Student: The target is a haloacid dehalogenase from Eubacteriales: MIQAIFCDFYGTLVPKYGPASYEVIRRVCESGSEKNPKAVVAAWWKRYGEKQQAAWGDTFRTQYELALESYQELLEEYHSSEDPKALCDKMAEHWAAPGLCEGAAEFLDRCGLPVWLVTNSDTGYVEQAARQCGISPAGIVTSEMARCPKPHPGIYQLALQLAGLAPDQVVHIGDSLQGDALGPAKLGIRTIWLNTEGRPVPEGVTAAASLSDALEILRSWQQAENQ

The starting binder is: MSEEQREAIESAIQEFKELEEELMNADGEEAEEIFSQAQELMAEIFDLVDEALEDSEDDEEAGIYFMNKLDSLWDEFEDLKAFFEALVLE

In silico complex, binder last:
Amino acid sequence: MIQAIFCDFYGTLVPKYGPASYEVIRRVCESGSEKNPKAVVAAWWKRYGEKQQAAWGDTFRTQYELALESYQELLEEYHSSEDPKALCDKMAEHWAAPGLCEGAAEFLDRCGLPVWLVTNSDTGYVEQAARQCGISPAGIVTSEMARCPKPHPGIYQLALQLAGLAPDQVVHIGDSLQGDALGPAKLGIRTIWLNTEGRPVPEGVTAAASLSDALEILRSWQQAENQ
Amino acid sequence: MSEEQREAIESAIQEFKELEEELMNADGEEAEEIFSQAQELMAEIFDLVDEALEDSEDDEEAGIYFMNKLDSLWDEFEDLKAFFEALVLE
Repeated sequence: MIQAIFCDFYGTLVPKYGPASYEVIRRVCESGSEKNPKAVVAAWWKRYGEKQQAAWGDTFRTQYELALESYQELLEEYHSSEDPKALCDKMAEHWAAPGLCEGAAEFLDRCGLPVWLVTNSDTGYVEQAARQCGISPAGIVTSEMARCPKPHPGIYQLALQLAGLAPDQVVHIGDSLQGDALGPAKLGIRTIWLNTEGRPVPEGVTAAASLSDALEILRSWQQAENQ
Repeated sequence: MSEEQREAIESAIQEFKELEEELMNADGEEAEEIFSQAQELMAEIFDLVDEALEDSEDDEEAGIYFMNKLDSLWDEFEDLKAFFEALVLE
């Protein structure tokens, strides 16, 4: 029987970016040689993404460390006068106080199961964000705790261990196809991919257009188990 | 940003989703051309968003909206690239 939800956090229950994120991009453009915001965003995403994919095992780096290194490189390339630590600290204001997405509070209130947050972030930001948002997850499992990011199996295995549950007792919900649908499925965890953008759905993936739709799918699976 | 700019961005995103669906149903020969078109369209979308941001000099809400939209589009493109690479491997 389903005993718990593993739920993604940033991009699912809270937004990935907010006012602090926007300010960081503006400051990079205003202080250096690259005046095109698109170029700054693309360059940052590439640097951060490559570092995150490599951040496991002996080469693990925290969310903050990856971001700091990415800004250090970016600001050197653009000859910017900004302080990379100040930019990271500004971005971290969002990580620690993101606010809830529409429908997130209702989902958490109505799902009727313990919810464990499973997220590619540093634990301190997630703990602060949960308190700031007024939510009380059953547990928090981060890439920092697991020393590997989704979709690496280690983070899901740690979450199962801490929850004391088998893969068939859990449903994983989140907005990342790789990290929240395909990754957990390899361990035998049922998944609901939160596809709010209307993306094509790969064969074999269960998708929901909203957290409300995800709740309906969850209810249907629980009902099927009781028959 | 103007309503025309928003509509152009939304239209280009919809076209990208159509190319995604086409790629998911394509064979190897068609897949390369469709993926190339998707790459060009992604670049066009980023250019449209960039112009909108330059024209929206102090609109914080628009900036936040587009940052989240660009991140979402980038994730979608990376997933499509992974699908394409798997399709051409054999």

Tutor: Every structure and binding effect here is a model prediction, and experiments might show something different.

Student: The first mutant changes E to F at position 57, a binder loop residue that only grazes the target's Y22. Does that damage binding?

Tutor: It doesn't; predicted binding improves greatly, and this becomes the parent sequence. F57 makes a backbone hydrogen bond to the target's Y22 and packs against Y22, I25, R26 and P37. The ring probably covers nonpolar surface that suits glutamate poorly.

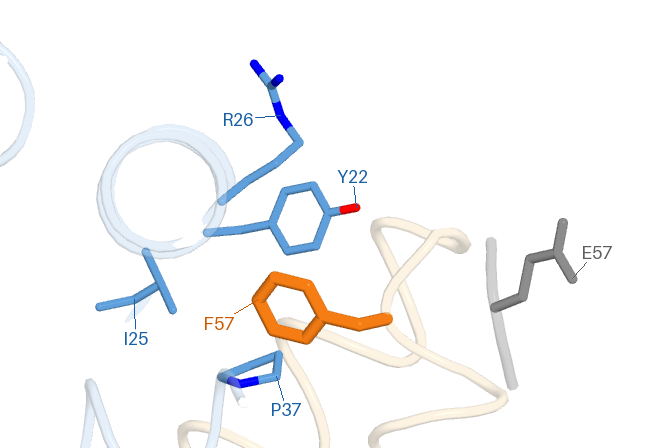
E to F at position 57 beside target Y22, I25, R26 and P37, with the old side chain gray, the new one orange and the target's residues blue. Dashes in these pictures mark polar contacts in a single prediction; the discussion ignores those that don't recur across predictions.

Student: Next come K to L at position 17, E to Y at 21 and D to T at 58. In the first helix, K17 hydrogen-bonds to the target's E197 backbone and lies along G198, R199 and P200, while E21 touches P200. Loop residue D58 brushes target Y22. Do these hurt?

Tutor: Yes, predicted binding is weaker. L17 touches only the target's R199, Y21 keeps P200 and hydrogen-bonds to the G198 backbone, and T58 stays marginal. Losing the lysine's contacts may matter, but the edits can't be separated.

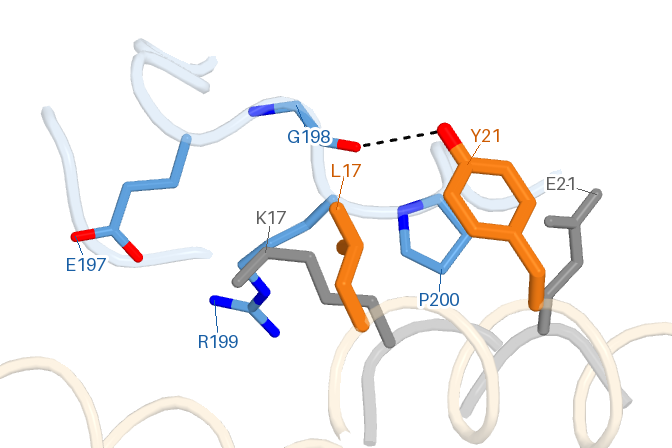
K to L at position 17 and E to Y at 21, with target E197, G198, R199 and P200.

Student: What happens with D to M at position 79? In the third helix, D79 rests against the target's L177 and forms a salt bridge with R199.

Tutor: Binding likely drops sharply, and the model can't place the binder reliably. Methionine cannot pair with arginine's charge, which suggests that the salt bridge is an anchor.

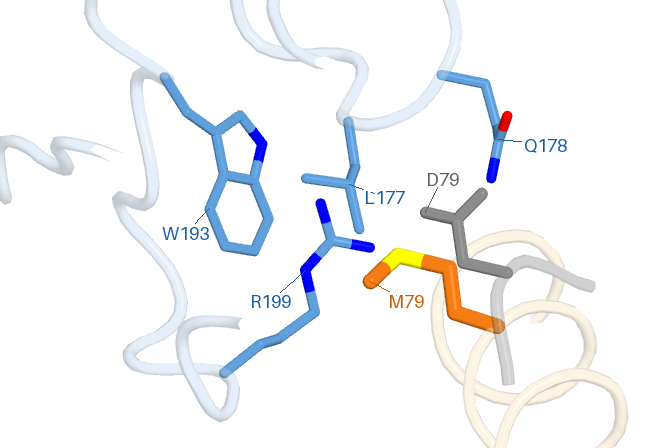
D to M at position 79, with target L177, Q178, W193 and R199.

Student: What do you expect from K to F at position 17 with D to V at 79? Those are the lysine along the target's E197 to P200 loop and the aspartate paired with R199.

Tutor: Binding is likely far below the parent sequence's, again with no dependable placement. Losing D79 could be enough, given the previous mutant, so we learn little about F17.

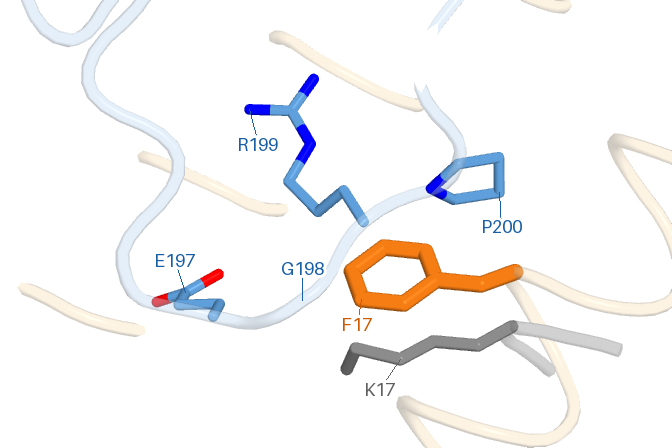
K to F at position 17, with target E197, G198, R199 and P200.

Student: In the third helix, K69 forms a salt bridge with the target's E197. Is K to N at position 69 damaging?

Tutor: It is; predicted binding suffers badly. N69 has no lasting contact. The binder's S72 hydrogen-bonds to target E197 instead, and its E76 pairs with R199 but sits near E197's like charge. The lysine probably offsets this cluster of acids.

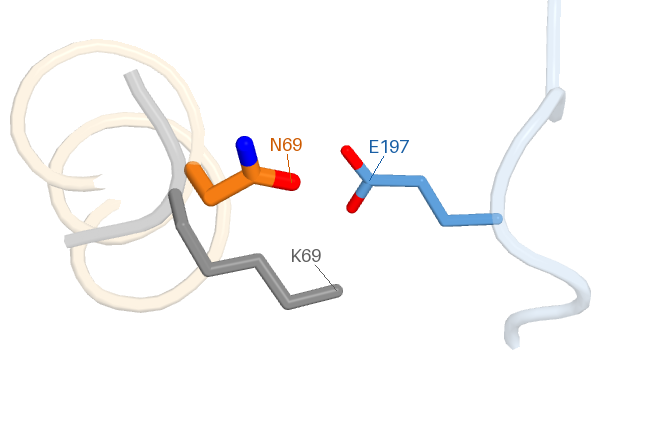
K to N at position 69, with target E197.

Student: Does L to R at position 53 hurt? This second-helix leucine leans on the target's K38.

Tutor: Yes, the model predicts a large loss. R53 touches the target's P37 instead, and the binder's N68 loses its hydrogen bond to the target's Y17 backbone. A positive charge may be unwelcome so near K38.

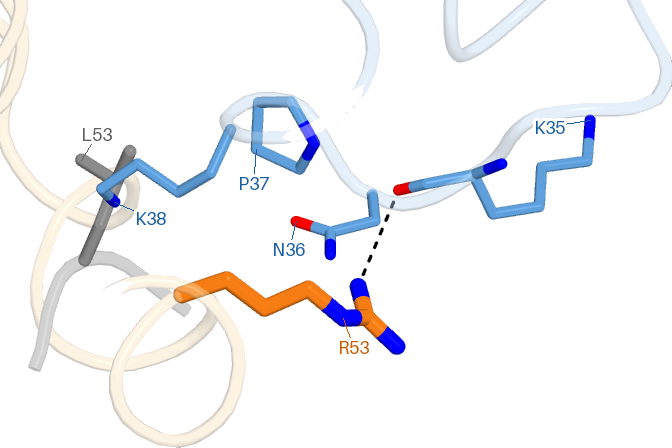
L to R at position 53, with target K35, N36, P37 and K38.

Student: What happens with E to A at position 76, where the third helix touches the target's R199?

Tutor: Binding likely stays put, and the parent sequence is kept. A76 still touches that arginine, which gains a salt bridge with the binder's E20. This glutamate appears dispensable, unlike D79.

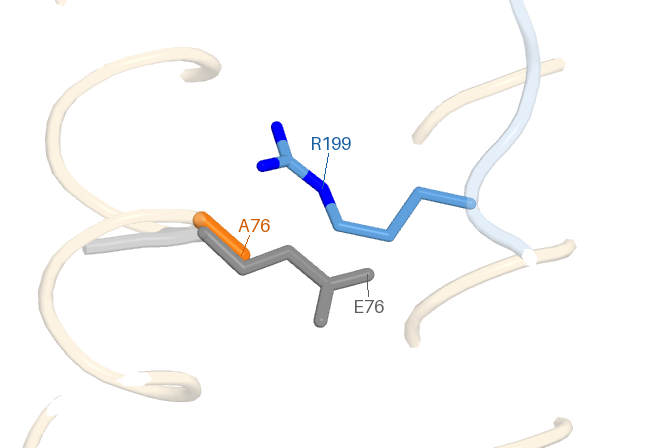
E to A at position 76, with target R199.

Student: Give me the expected outcome of F to N at position 57, the ring against the target's Y22, I25, R26 and P37.

Tutor: Binding is likely much impaired. N57 holds no consistent contact with the target, presumably because a small polar side chain can't cover that patch.

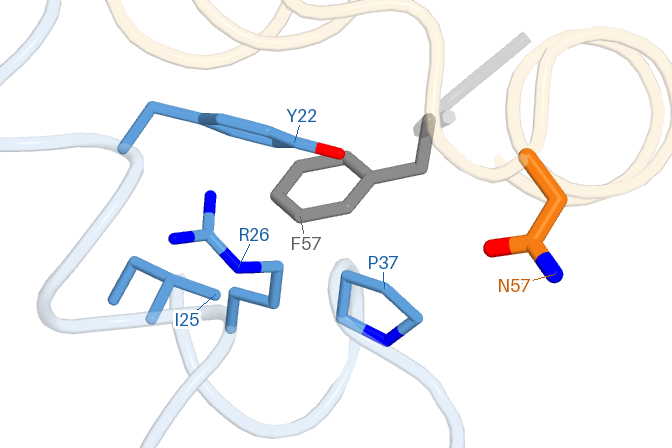
F to N at position 57, with target Y22, I25, R26 and P37.

Student: I64, in the third helix, sits on the target's G18 and P19. Assess whether I to E at position 64 damages binding.

Tutor: It does; predicted binding falls. E64 touches the same residues, but glycine and proline offer no charged partner, so partly burying an acid there is probably costly.

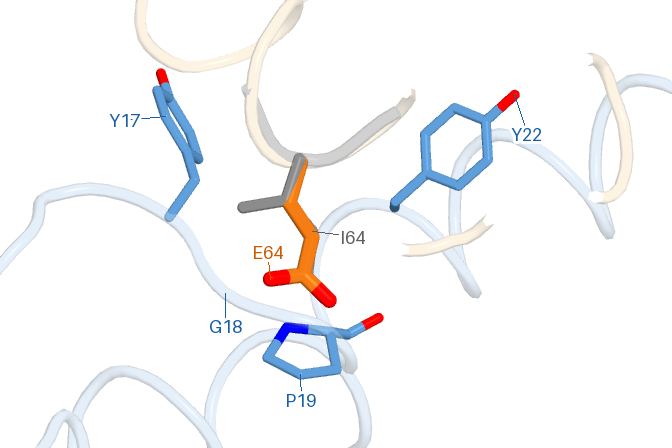
I to E at position 64, with target Y17, G18, P19 and Y22.

Student: Now K to E at position 17 with D to S at 71. K17 follows the target's E197 to P200 loop. Third-helix D71 pairs with target K16, hydrogen-bonds to Y17 and touches W45. Does this hurt?

Tutor: Yes, modelled binding is weaker. E17 keeps only the target's P200, and S71 touches Y17 and W45 without the salt bridge or hydrogen bond. Either loss could be responsible.

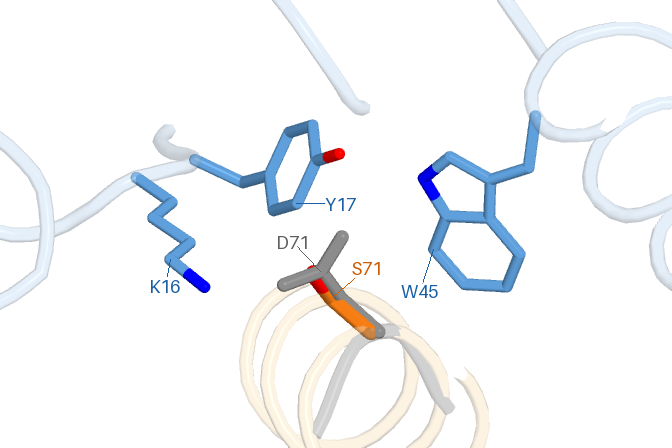
D to S at position 71, with target K16, Y17 and W45.

Student: What happens with E to V at position 20 and D to E at 75? First-helix E20 touches the target's P200, and third-helix D75 forms a salt bridge with its K16.

Tutor: Binding likely goes down steeply, and no trustworthy complex emerges. The longer acid might misalign the salt bridge, or valine might suit the helix poorly. Neither edit appears alone here.

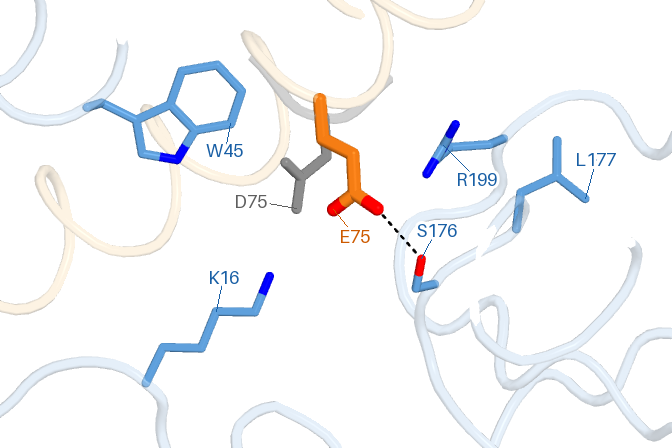
D to E at position 75, with target K16, W45, S176, L177 and R199.

Student: Take F to I at position 57, L to W at 70 and S to N at 72. F57 covers the patch by the target's Y22. In the third helix, L70 touches target W45 and S72 hardly reaches E197. What is expected?

Tutor: Binding is likely impaired. I57 keeps the backbone hydrogen bond but loses the packing, W70 meets the target's K38 instead, and N72 hydrogen-bonds to E197. The missing ring is a plausible cause, though not an isolated one.

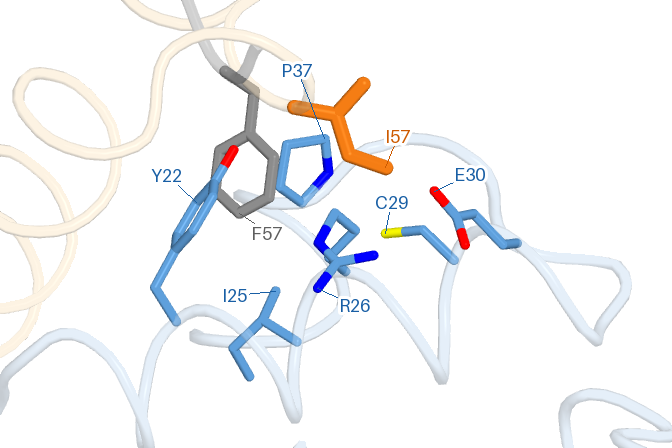
F to I at position 57, with target Y22, I25, R26, C29, E30 and P37.

Student: Is binding damaged by E to F at position 20 with F to L at 46? E20 touches the target's P200, and second-helix F46 lies against its K38.

Tutor: It is; predicted binding declines. F20 still meets the target's P200, while L46 scarcely reaches K38. Less cover for the lysine's hydrocarbon stem may contribute, as may removing an acid near target R199.

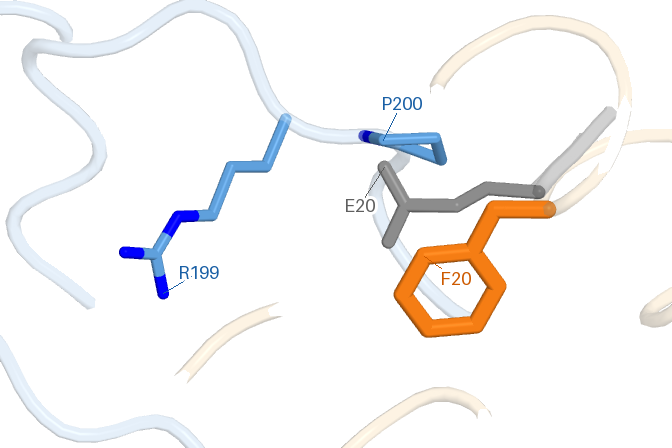
E to F at position 20, with target R199 and P200.

Student: Consider K to Y at position 17, F to L at 57 and S to A at 72. The old residues respectively follow the target's E197 loop, cover the Y22 patch and graze E197. Do these edits hurt?

Tutor: Yes, the prediction is weaker binding. The binder's Y17 reproduces the lysine's contacts, and A72 makes no steady ones. L57 keeps its backbone hydrogen bond but packs only against target P37. That thinner packing could contribute, but the blame can't be assigned.

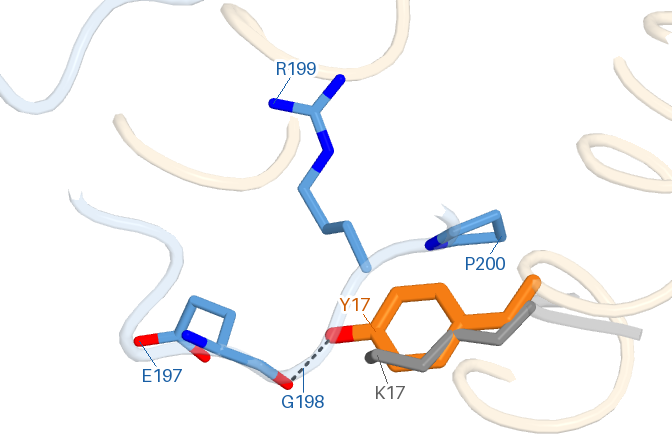
K to Y at position 17, with target E197, G198, R199 and P200.

Student: What happens with L to M at position 53, I to V at 64 and M to L at 67? L53 touches the target's K38, I64 its G18 and P19, and third-helix M67 its Y17, S21, Y22 and I25.

Tutor: Binding likely goes up, and this becomes the parent sequence. M53 meets the target's Y22 and P37, V64 keeps G18 and P19, and L67 touches Y17, S21 and V41. The binder's F57 moves off target Y22 and I25 toward C29. All the edits stay nonpolar and may refine the fit together.

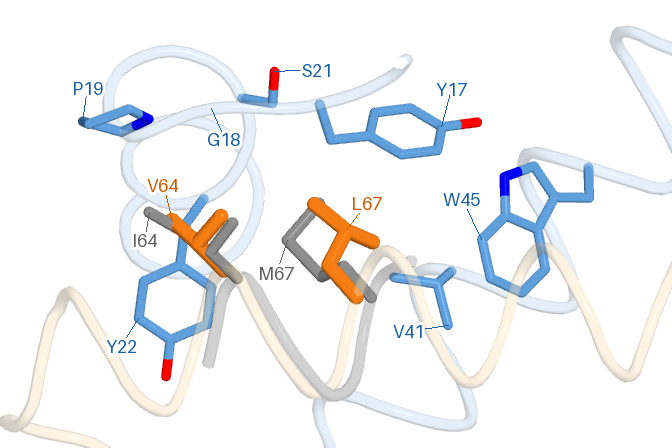
M to L at position 67 and I to V at 64, with target Y17, G18, P19, S21, Y22, V41 and W45.

Student: How should F to L at position 57, W to K at 74 and E to A at 76 compare? F57 now packs against the target's R26, C29, E30 and P37, third-helix W74 against A42, W45 and K46, and E76 against R199.

Tutor: Binding is likely comparable, so the parent sequence stays. L57 retains just its backbone hydrogen bond, K74 touches target W45, and A76 still touches R199, which pairs with the binder's E20. The contacts don't explain why losing so much packing costs so little.

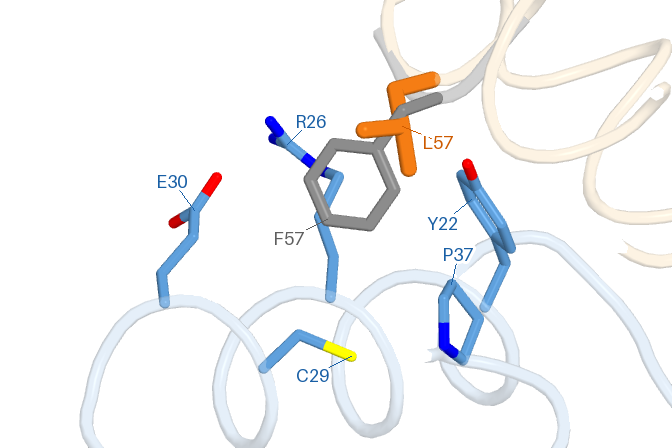
F to L at position 57, with target Y22, R26, C29, E30 and P37.

Student: Assess whether W to F at position 74 with A to L at 82 damages binding. W74 lies on the target's A42, W45 and K46, and third-helix A82 barely reaches its Q178.

Tutor: It doesn't; predicted binding improves, giving a new parent sequence. F74 packs against the target's V41, A42 and W45, and L82 reaches Q178. The smaller ring may sit better, or leucine may usefully extend the interface. We can't tell which.

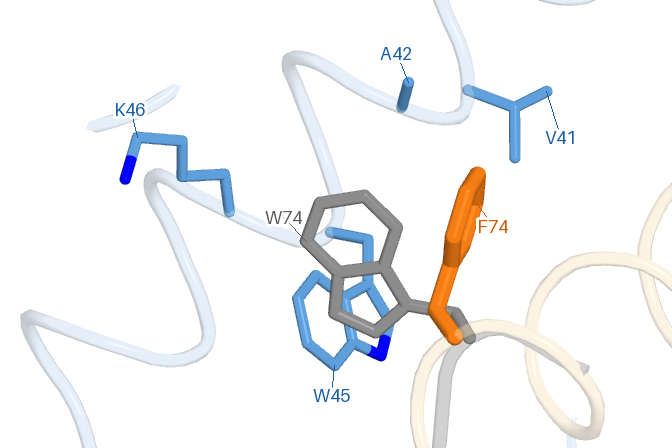
W to F at position 74, with target V41, A42, W45 and K46.

Student: Do F to Y at position 46, V to A at 64 and E to K at 78 hurt? F46 touches the target's K38, V64 its G18 and P19, and third-helix E78 its W45.

Tutor: No, predicted binding is essentially unchanged, and the parent sequence stands. Each new residue keeps the old one's partners, which may explain the tolerance, although the binder's D75 loses its bonds to target K16 and W45.

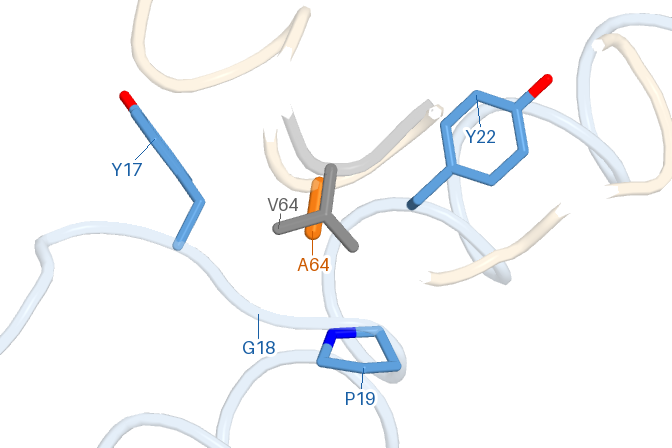
V to A at position 64, with target Y17, G18, P19 and Y22.

Student: Which design is best overall?

Tutor: The current parent sequence, carrying M53, F57, V64, L67, F74 and L82. It is predicted to bind far better than the start, with a confidently modelled interface: MSEEQREAIESAIQEFKELEEELMNADGEEAEEIFSQAQELMAEIFDLVDEAMEDSFDDEEAGVYFLNKLDSLFDEFEDLKLFFEALVLE

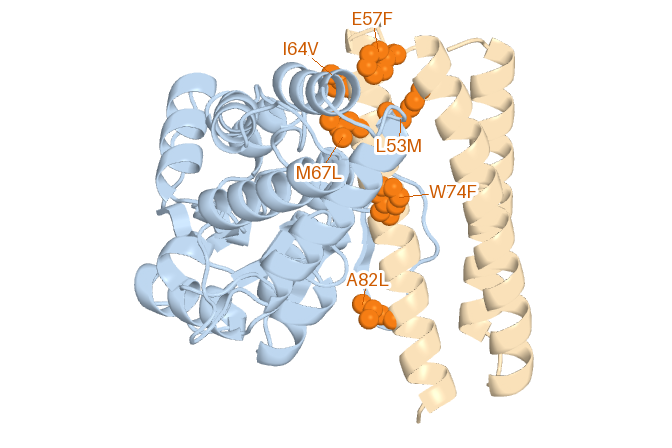
The whole final complex, with the target pale blue, the binder pale orange and the side chains that differ from the start as orange spheres.

Student: So what does this target want from a binder?

Tutor: The predictions favor nonpolar packing flanked by matched charges. The clearest evidence supports phenylalanine at binder position 57, by the target's R26 and P37, aspartate at 79, facing R199, and lysine at 69, facing E197. Leucine at 57 is tolerated in one combination, so the ring isn't always essential.

They also favor nonpolar side chains at 53, by the target's P37 and K38, at 64, over G18 and P19, and at 67, between Y17 and V41. Evidence from combined edits leans toward F74 on the target's W45, L82 by its Q178, a ring at 46, lysine at 17, and aspartates at 71 and 75 facing its K16. Position 76 is forgiving.

The predictions argue against small polar or acidic residues at 57, arginine at 53, an acid at 64, and removing the charge at 69 or 79.